# Shaping a minibinder against phosphoribosylanthranilate isomerase

The target is N-(5'-phosphoribosyl)anthranilate isomerase from Betaproteobacteria, an enzyme of tryptophan biosynthesis. The site consists largely of loops, with a proline-rich stretch beside a polar, mostly acidic patch.

Target sequence: MGLLTNSPGRTRVKICGLKTPADVDAAVAAGVDAVGFVFYPPSPRAVTPNIAAALISRLPAGVDAVGLVVNATDAEFEAIRAATTITLWQFHGDESPEECERLAAEQPWMKAARIGAGFAFDDFSLQYRQANAFLLDALVEGYGGGGVPFDWSGIPQTWISANAPQVVLSGGLNVHNVGEAIACLHPCAVDVSSGVEISKGVKDHVLMRQFIEAVRAADASSSS

Starting binder, a helical protein of 64 residues: MVKLTREEKEQYKKLHRQLIRQFLEENAPEDADANDPDTFDELFERFREKYTYDAIVRELRARR

Structure prediction before any mutation:
């Protein structure tokens, strides 16, 4: 089934930045559709290809292993591909459409876009039209050091109507706001990282379950 | 948009890595570790605002 399966009334869920077997097992038990592994060494959420390979082996069929890269060199990308069984790539840096196509080859991929004031939605979706999905990264740094979610009502209605079946919404999502995001945008999937952490860098297995339950509740409300 | 050759793209990616590591080291708050996820997330957003694609391309060309 996987993250990018477009099923009406069934918003898919990705939990990103997993680093331990216990967290992977908890995400799977909670009913996640994809797990994200970060291959960006400057990030505290980063894993090595060998660690990721071991974690991916714990995933059942139907759960995507998402490889997140940021401006990886050709050698770095190929080392990840050689060591792991990534099923979906997430290009989160300045990668051109041509680079994404070349590096992913026959594998599916999504392109992340940082959404801010004046973002050119039509230009982005045209440039990256070969992507299997668009990941809208809406986290904006606010006063006090916390992330502030993007105002989803600012996405052009005509664009979201045309593109929602391939949109993965990310950035600042949590148990309390994901339902509204789904109701406003009807995305294919939602992505969460810090919103299911009890403390900095520590995943909370209860929050994982609660997040997925909130998604299911929103789907039930929207389908009627 | 400035197109880079494949060799220049590889140099860009290496420079990006050097710049983010330097930025994290220089800008981490005295009372926080740059490896702390909240600190990293804040600094990474500031990094992306300062080091846009065009800014990194300019830095790459200045190092010739």
């Amino acid at each position: 089934m996987g993250l990018l399966t477009n099923s009406p009334g069934r918003t898919r869920v990705k939990i990103c930045g997993l680093k331990t077997p216990a967290d992977v097992d908890a995400a799977v038990a909670a009913g996640v559709d994809a797990v994200g592994f970060v291959f960006y060494p400057p990030s505290p959420r980063a894993v090595t290809p060998n660690i990721a390979a071991a974690l991916i082996s714990r995933l059942p069929a139907g759960v995507d292993a998402v490889g997140l890269v940021v401006n990886a060199t050709d050698a770095e990308f190929e080392a990840i591909r050689a060591a792991t069984t990534i099923t979906l790539w997430q290009f989160h840096g300045d990668e051109s459409p041509e680079e994404c196509e070349r590096l992913a080859a026959e594998q599916p991929w999504m392109k992340a876009a940082r959404i801010g004031a004046g973002f050119a939605f039509d230009d982005f979706s045209l440039q990256y039209r070969q992507a299997n999905a668009f990941l809208l990264d809406a986290l904006v740094e606010g006063y006090g050091g916390g992330g502030v979610p993007f105002d989803w009502s600012g996405i052009p209605q005509t664009w979201i109507s045309a593109n929602a079946p391939q949109v993965v919404l990310s950035g600042g999502l949590n148990v309390h706001n994901v339902g509204e995001a789904i109701a406003c945008l009807h995305p294919c999937a939602v992505d969460v990282s810090s919103g299911v952490e009890i403390s900095k860098g520590v995943k909370d297995h209860v929050l994982m379950r609660q997040f997925i339950e909130a998604v299911r509740a929103a789907d039930a409300s929207s389908s009627s | 948009m400035v197109k880079l050759t494949r060799e220049e793209k590889e140099q860009y990616k290496k420079l990006h890595r050097q710049l983010i590591r330097q930025f994290l080291e220089e800008n981490a708050p005295e009372d926080a570790d740059a490896n702390d996820p909240d600190t990293f997330d804040e600094l990474f957003e500031r990094f992306r605002e300062k080091y846009t694609y065009d800014a990194i391309v300019r830095e790459l060309r200045a190092r010739r």

Every mutation is made in the binder, on the best design so far, called the parent sequence. All contacts and outcomes are computed from predicted structures of the interface, and none is measured.

## 1. Positions 12, 17 and 48

Mutating Y to K at position 12, R to F at 17 and R to Q at 48 gives a large predicted loss. In the parent, Y12 hydrogen-bonds to target D94, while R17 and R48 pair with target E76 and D137. The variant cannot be placed reliably, so blaming these contacts is only an inference.

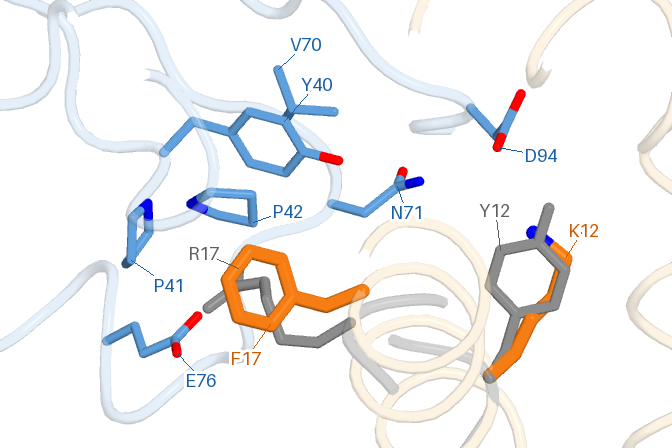
R to F at 17 and Y to K at 12, overlaid on the parent pose, with old side chains gray, new ones orange and target residues, including E76 and D94, blue. Dashes in these pictures mark polar contacts in a single prediction; a bond that most other predictions lack is treated as absent in the text.

## 2. Positions 10, 44 and 49

E to M at position 10, F to M at 44 and E to Q at 49 bring a large predicted loss. The original residues touch target T73 and D74, Y40, and R114, respectively. No dependable binding mode emerges, perhaps because ring packing and charge pairing are removed together.

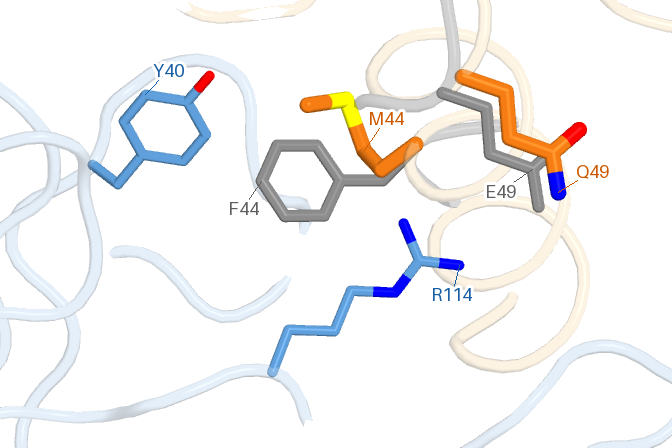
F to M at 44 and E to Q at 49, overlaid on the parent pose near target Y40 and R114.

## 3. Positions 17, 40 and 44

With R to S at position 17, F to N at 40 and F to S at 44, the predicted loss is large. The parent's F40 covers target Y40, P42, S43 and P44, and its F44 also leans on Y40. Small polar groups probably cannot replace that surface, though the variant's placement is uncertain.

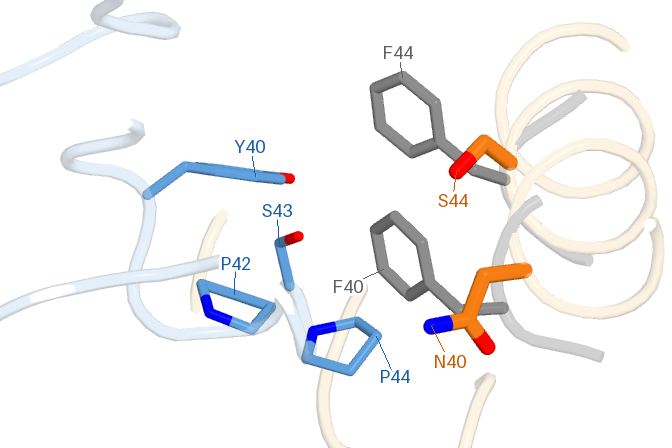
F to N at 40 and F to S at 44, overlaid on the parent pose beside target Y40, P42 and P44.

## 4. Positions 9, 40 and 44

K to R at position 9, F to W at 40 and F to Y at 44 produce a predicted gain. Where K9 simply rests against target E99, R9 forms a salt bridge with it, touches target S96 and hydrogen-bonds to the backbone of target D94. Binder W40 keeps the loop packing and adds a hydrogen bond to the backbone of target P42, which an indole can donate and a phenyl ring cannot. Binder Y44 stays against target Y40. The credit cannot be divided, and all three mutations enter the parent sequence.

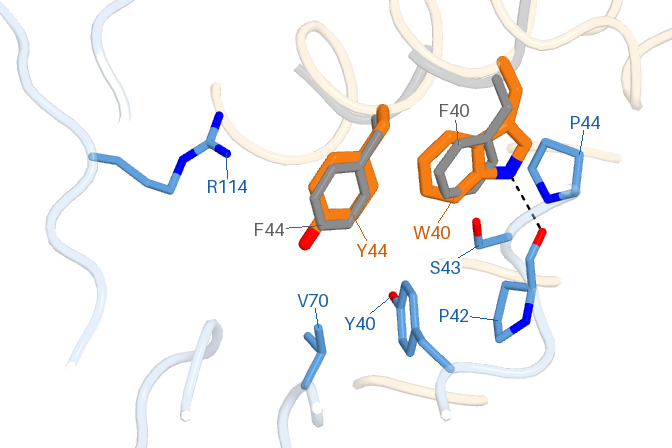
F to W at 40 and F to Y at 44, with target Y40, P42, S43 and P44.

## 5. Positions 10 and 20

A large predicted loss follows E to A at position 10 and I to V at 20. Binder E10 lies against target T73 and D74 and hydrogen-bonds to the latter's backbone, whereas alanine makes no lasting contact. V20 still reaches target P42, as I20 does. This suggests that E10 is useful despite the acids nearby, although the shorter valine may also cost something.

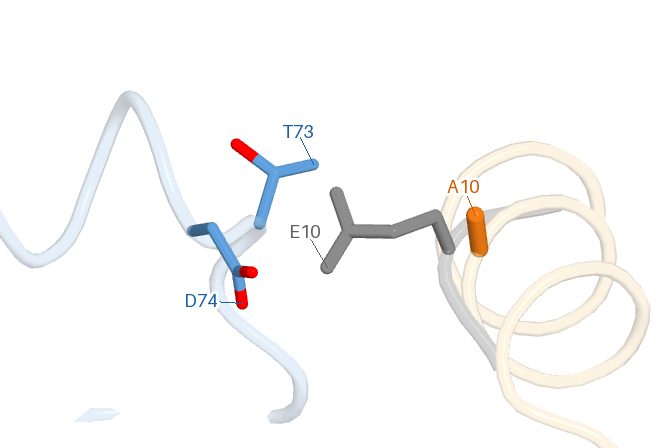
E to A at 10, with target T73 and D74.

## 6. Positions 6 and 9

R to Y at position 6 and R to N at 9 leave the prediction essentially unchanged. Salt bridges to target D74 and E99 become hydrogen bonds, and Y6 lies against target R102 without arginine's charge repulsion. These effects may offset one another. The parent sequence is kept.

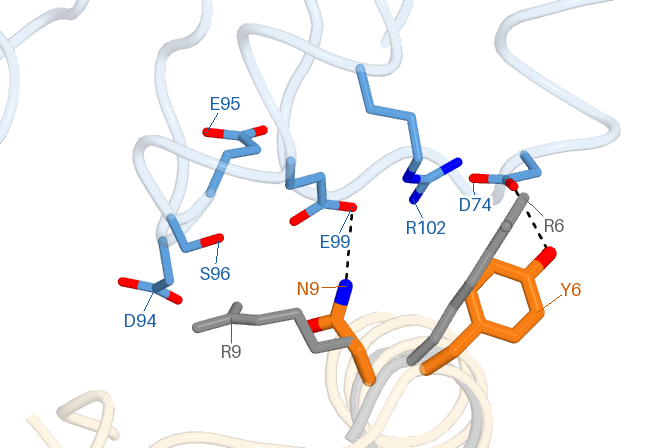
R to Y at 6 and R to N at 9, with target D74, E99 and R102.

## 7. Positions 48 and 53

Changing R to E at position 48 and Y to F at 53 results in a predicted loss. Binder R48 pairs with target D94 in this parent, while E48 pairs with target R114. F53 preserves the packing on target D94. Elsewhere, binder H16 loses its hydrogen bond to target Y40, which may help outweigh the new pairing.

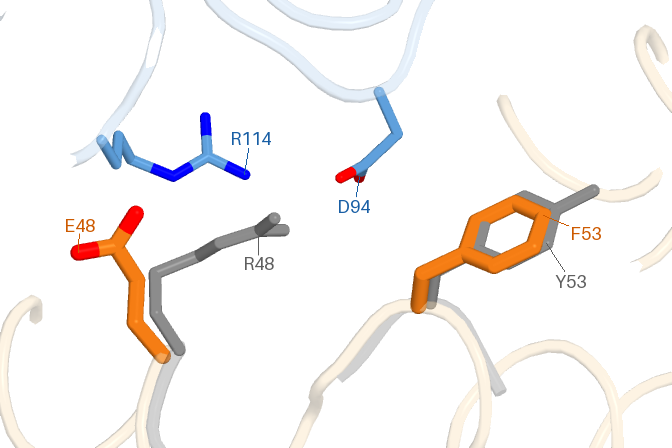
R to E at 48 and Y to F at 53, with target D94 and R114.

## 8. Positions 34 and 39

A to L at position 34 and T to V at 39 yield a predicted gain. Neither original residue contacts the target consistently. L34, in a loop, only grazes target P44, and V39 stays out of contact, while nearby binder P37 now also meets target R45. The mutations may settle the start of the second helix, but the contacts explain little. Both join the parent sequence.

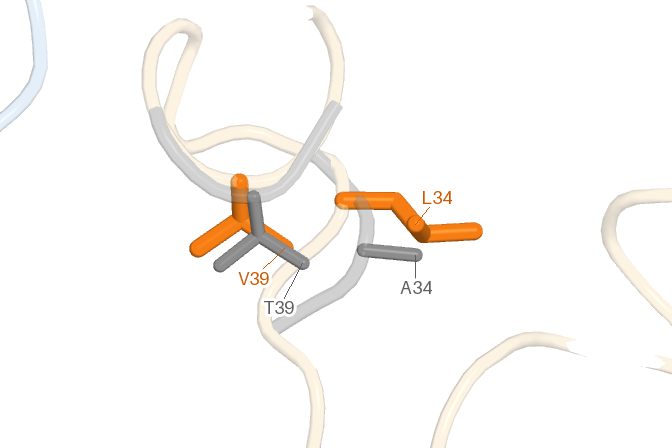
A to L at 34 and T to V at 39, with no target residue near enough to draw.

## 9. Positions 37, 45 and 48

This design combines P to E at position 37, E to R at 45 and R to E at 48, for a large predicted loss. E37 forms a salt bridge with target R45 but gives up proline's packing on target P44, K200 and G201. The pairing with target R114 passes from binder position 45 to 48. Binder H16 and W40 also lose hydrogen bonds, so the new charge pairs apparently cannot make up for a poorer fit.

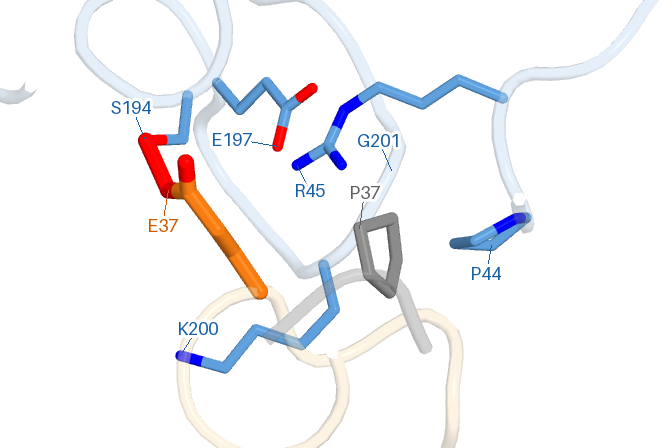
P to E at 37, with target P44, R45, S194 and K200.

## 10. Positions 6, 13 and 16

For R to V at position 6, K to I at 13 and H to Q at 16, the prediction is a large loss. V6 no longer reaches target D74. I13 keeps some packing but lacks lysine's salt bridges to target D74 and E99 and its hydrogen bond to the backbone of target A72. Q16 merely brushes target Y40 and N71, histidine's hydrogen-bond partners. The first helix seems to depend on this polar network.

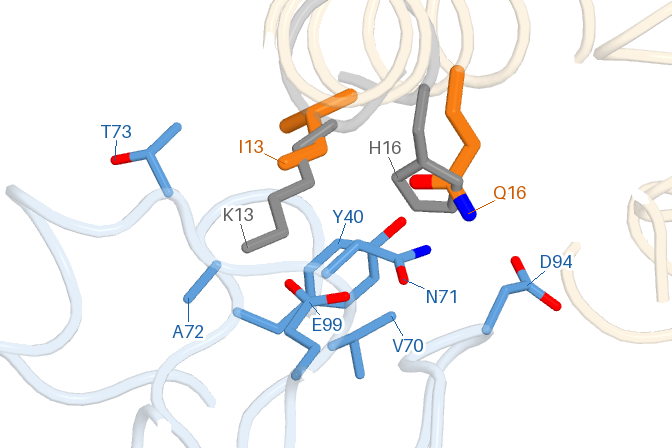
K to I at 13 and H to Q at 16, with target Y40, N71, A72 and E99.

## 11. Positions 17, 41 and 48

R to K at position 17, D to Y at 41 and R to E at 48 lead to a large predicted loss. In the parent, R17 pairs with target E76, D41 pairs with target R45, and R48 lies against target R114. Tyrosine cannot supply the aspartate's charge, but the modelled complex is too uncertain to establish a cause.

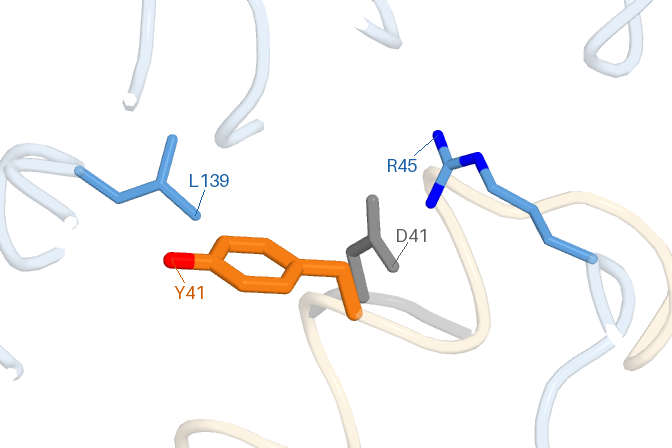
D to Y at 41, overlaid on the parent pose near target R45 and L139.

## 12. Positions 13, 35 and 40

A large predicted loss accompanies K to Q at position 13, N to W at 35 and W to V at 40. Binder N35 only skims target P44, so removing the charge of K13 and the broad ring of W40 seems the likelier explanation. There is no trustworthy pose to check this against.

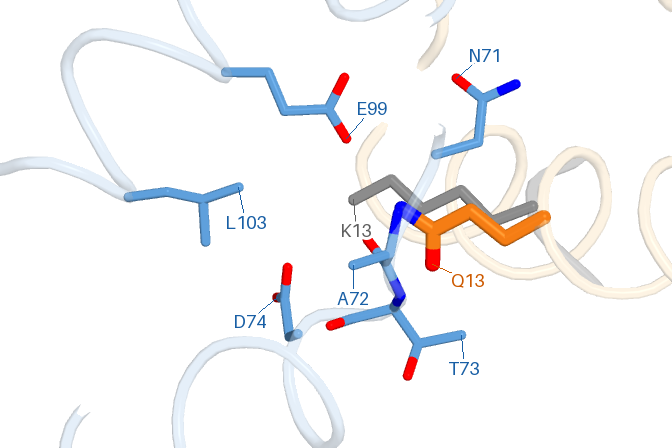
K to Q at 13, overlaid on the parent pose near target A72, D74 and E99.

## 13. Positions 3 and 9

K to R at position 3 and R to I at 9 give a large predicted loss. The salt bridge from K3 to target E98 fades to a glancing contact. R9 only brushes target S96 and E99 in this parent, and I9 still brushes E99. Such modest changes do not readily explain the size of the loss.

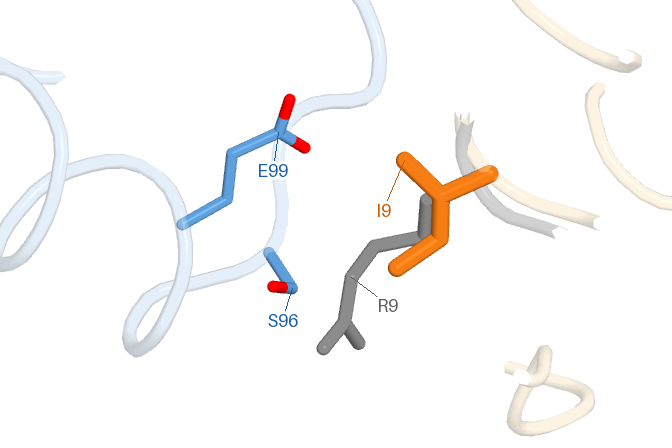
R to I at 9, with target S96 and E99.

## 14. Positions 9 and 53

With R to Y at position 9 and Y to W at 53, the design suffers a large predicted loss. Y9 gains hydrogen bonds to the target backbone at D94 and E95, and W53 remains against D94. However, binder E10 loses its hold on target T73 and D74, suggesting that the new rings are accommodated at its expense.

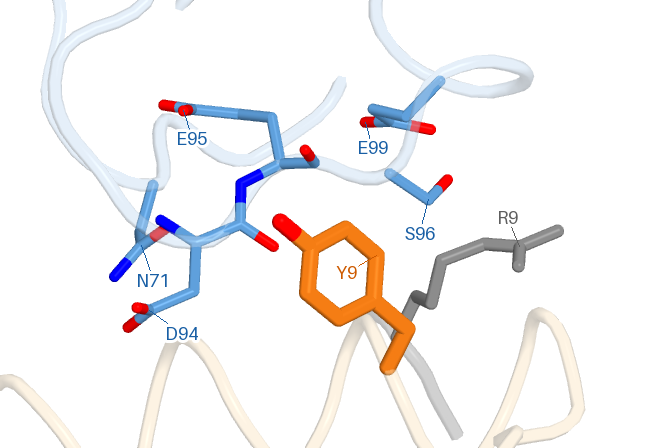
R to Y at 9, with target D94, E95 and E99.

## 15. Positions 12 and 37

Y to R at position 12 and P to M at 37 produce a large predicted loss. Despite its complementary charge, R12 hardly reaches target D94, tyrosine's hydrogen-bond partner. M37 keeps most of proline's contacts but misses target G201. The binder shifts, and its K13 and H16 lose interactions, so the original rings may help set its position.

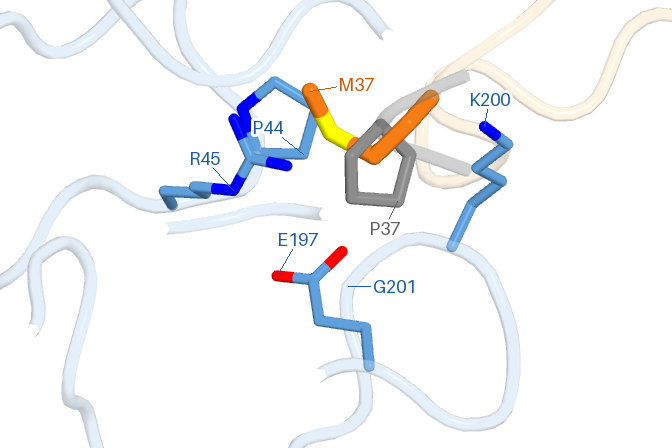
P to M at 37, with target P44, R45, K200 and G201.

## What this target wants

The best sequence is design 8, a large predicted gain over the start. It carries K to R at position 9, A to L at 34, T to V at 39, F to W at 40 and F to Y at 44.

Final sequence: MVKLTREEREQYKKLHRQLIRQFLEENAPEDADLNDPDVWDELYERFREKYTYDAIVRELRARR

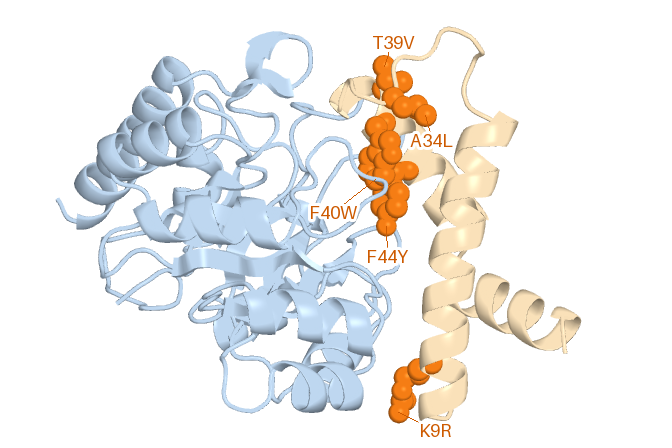
The final complex, with the target pale blue, the binder pale orange and side chains that differ from the start as orange spheres.

Over the target's proline-rich loop, the predictions favor rings and nonpolar surface: binder W40 and Y44, supported by P37 and I20. L34 and V39 are favored as a pair, possibly for indirect reasons.

On the polar patch, they favor side chains that both pack and hydrogen-bond, namely binder E10, Y12, K13 and H16. Around these, binder K3, R6 and R17 meet target acids, while binder D41 and E45 meet target arginines. Positions 6 and 9 together tolerate neutral hydrogen-bonding replacements.

The predictions argue against shrinking the aromatics at binder positions 40 and 44 or stripping the first helix of its polar contacts. Every design with glutamate at 48 also loses ground, though always alongside other mutations. Above all, they disfavor adding a salt bridge or hydrogen bond at the cost of the packing and backbone contacts already in place.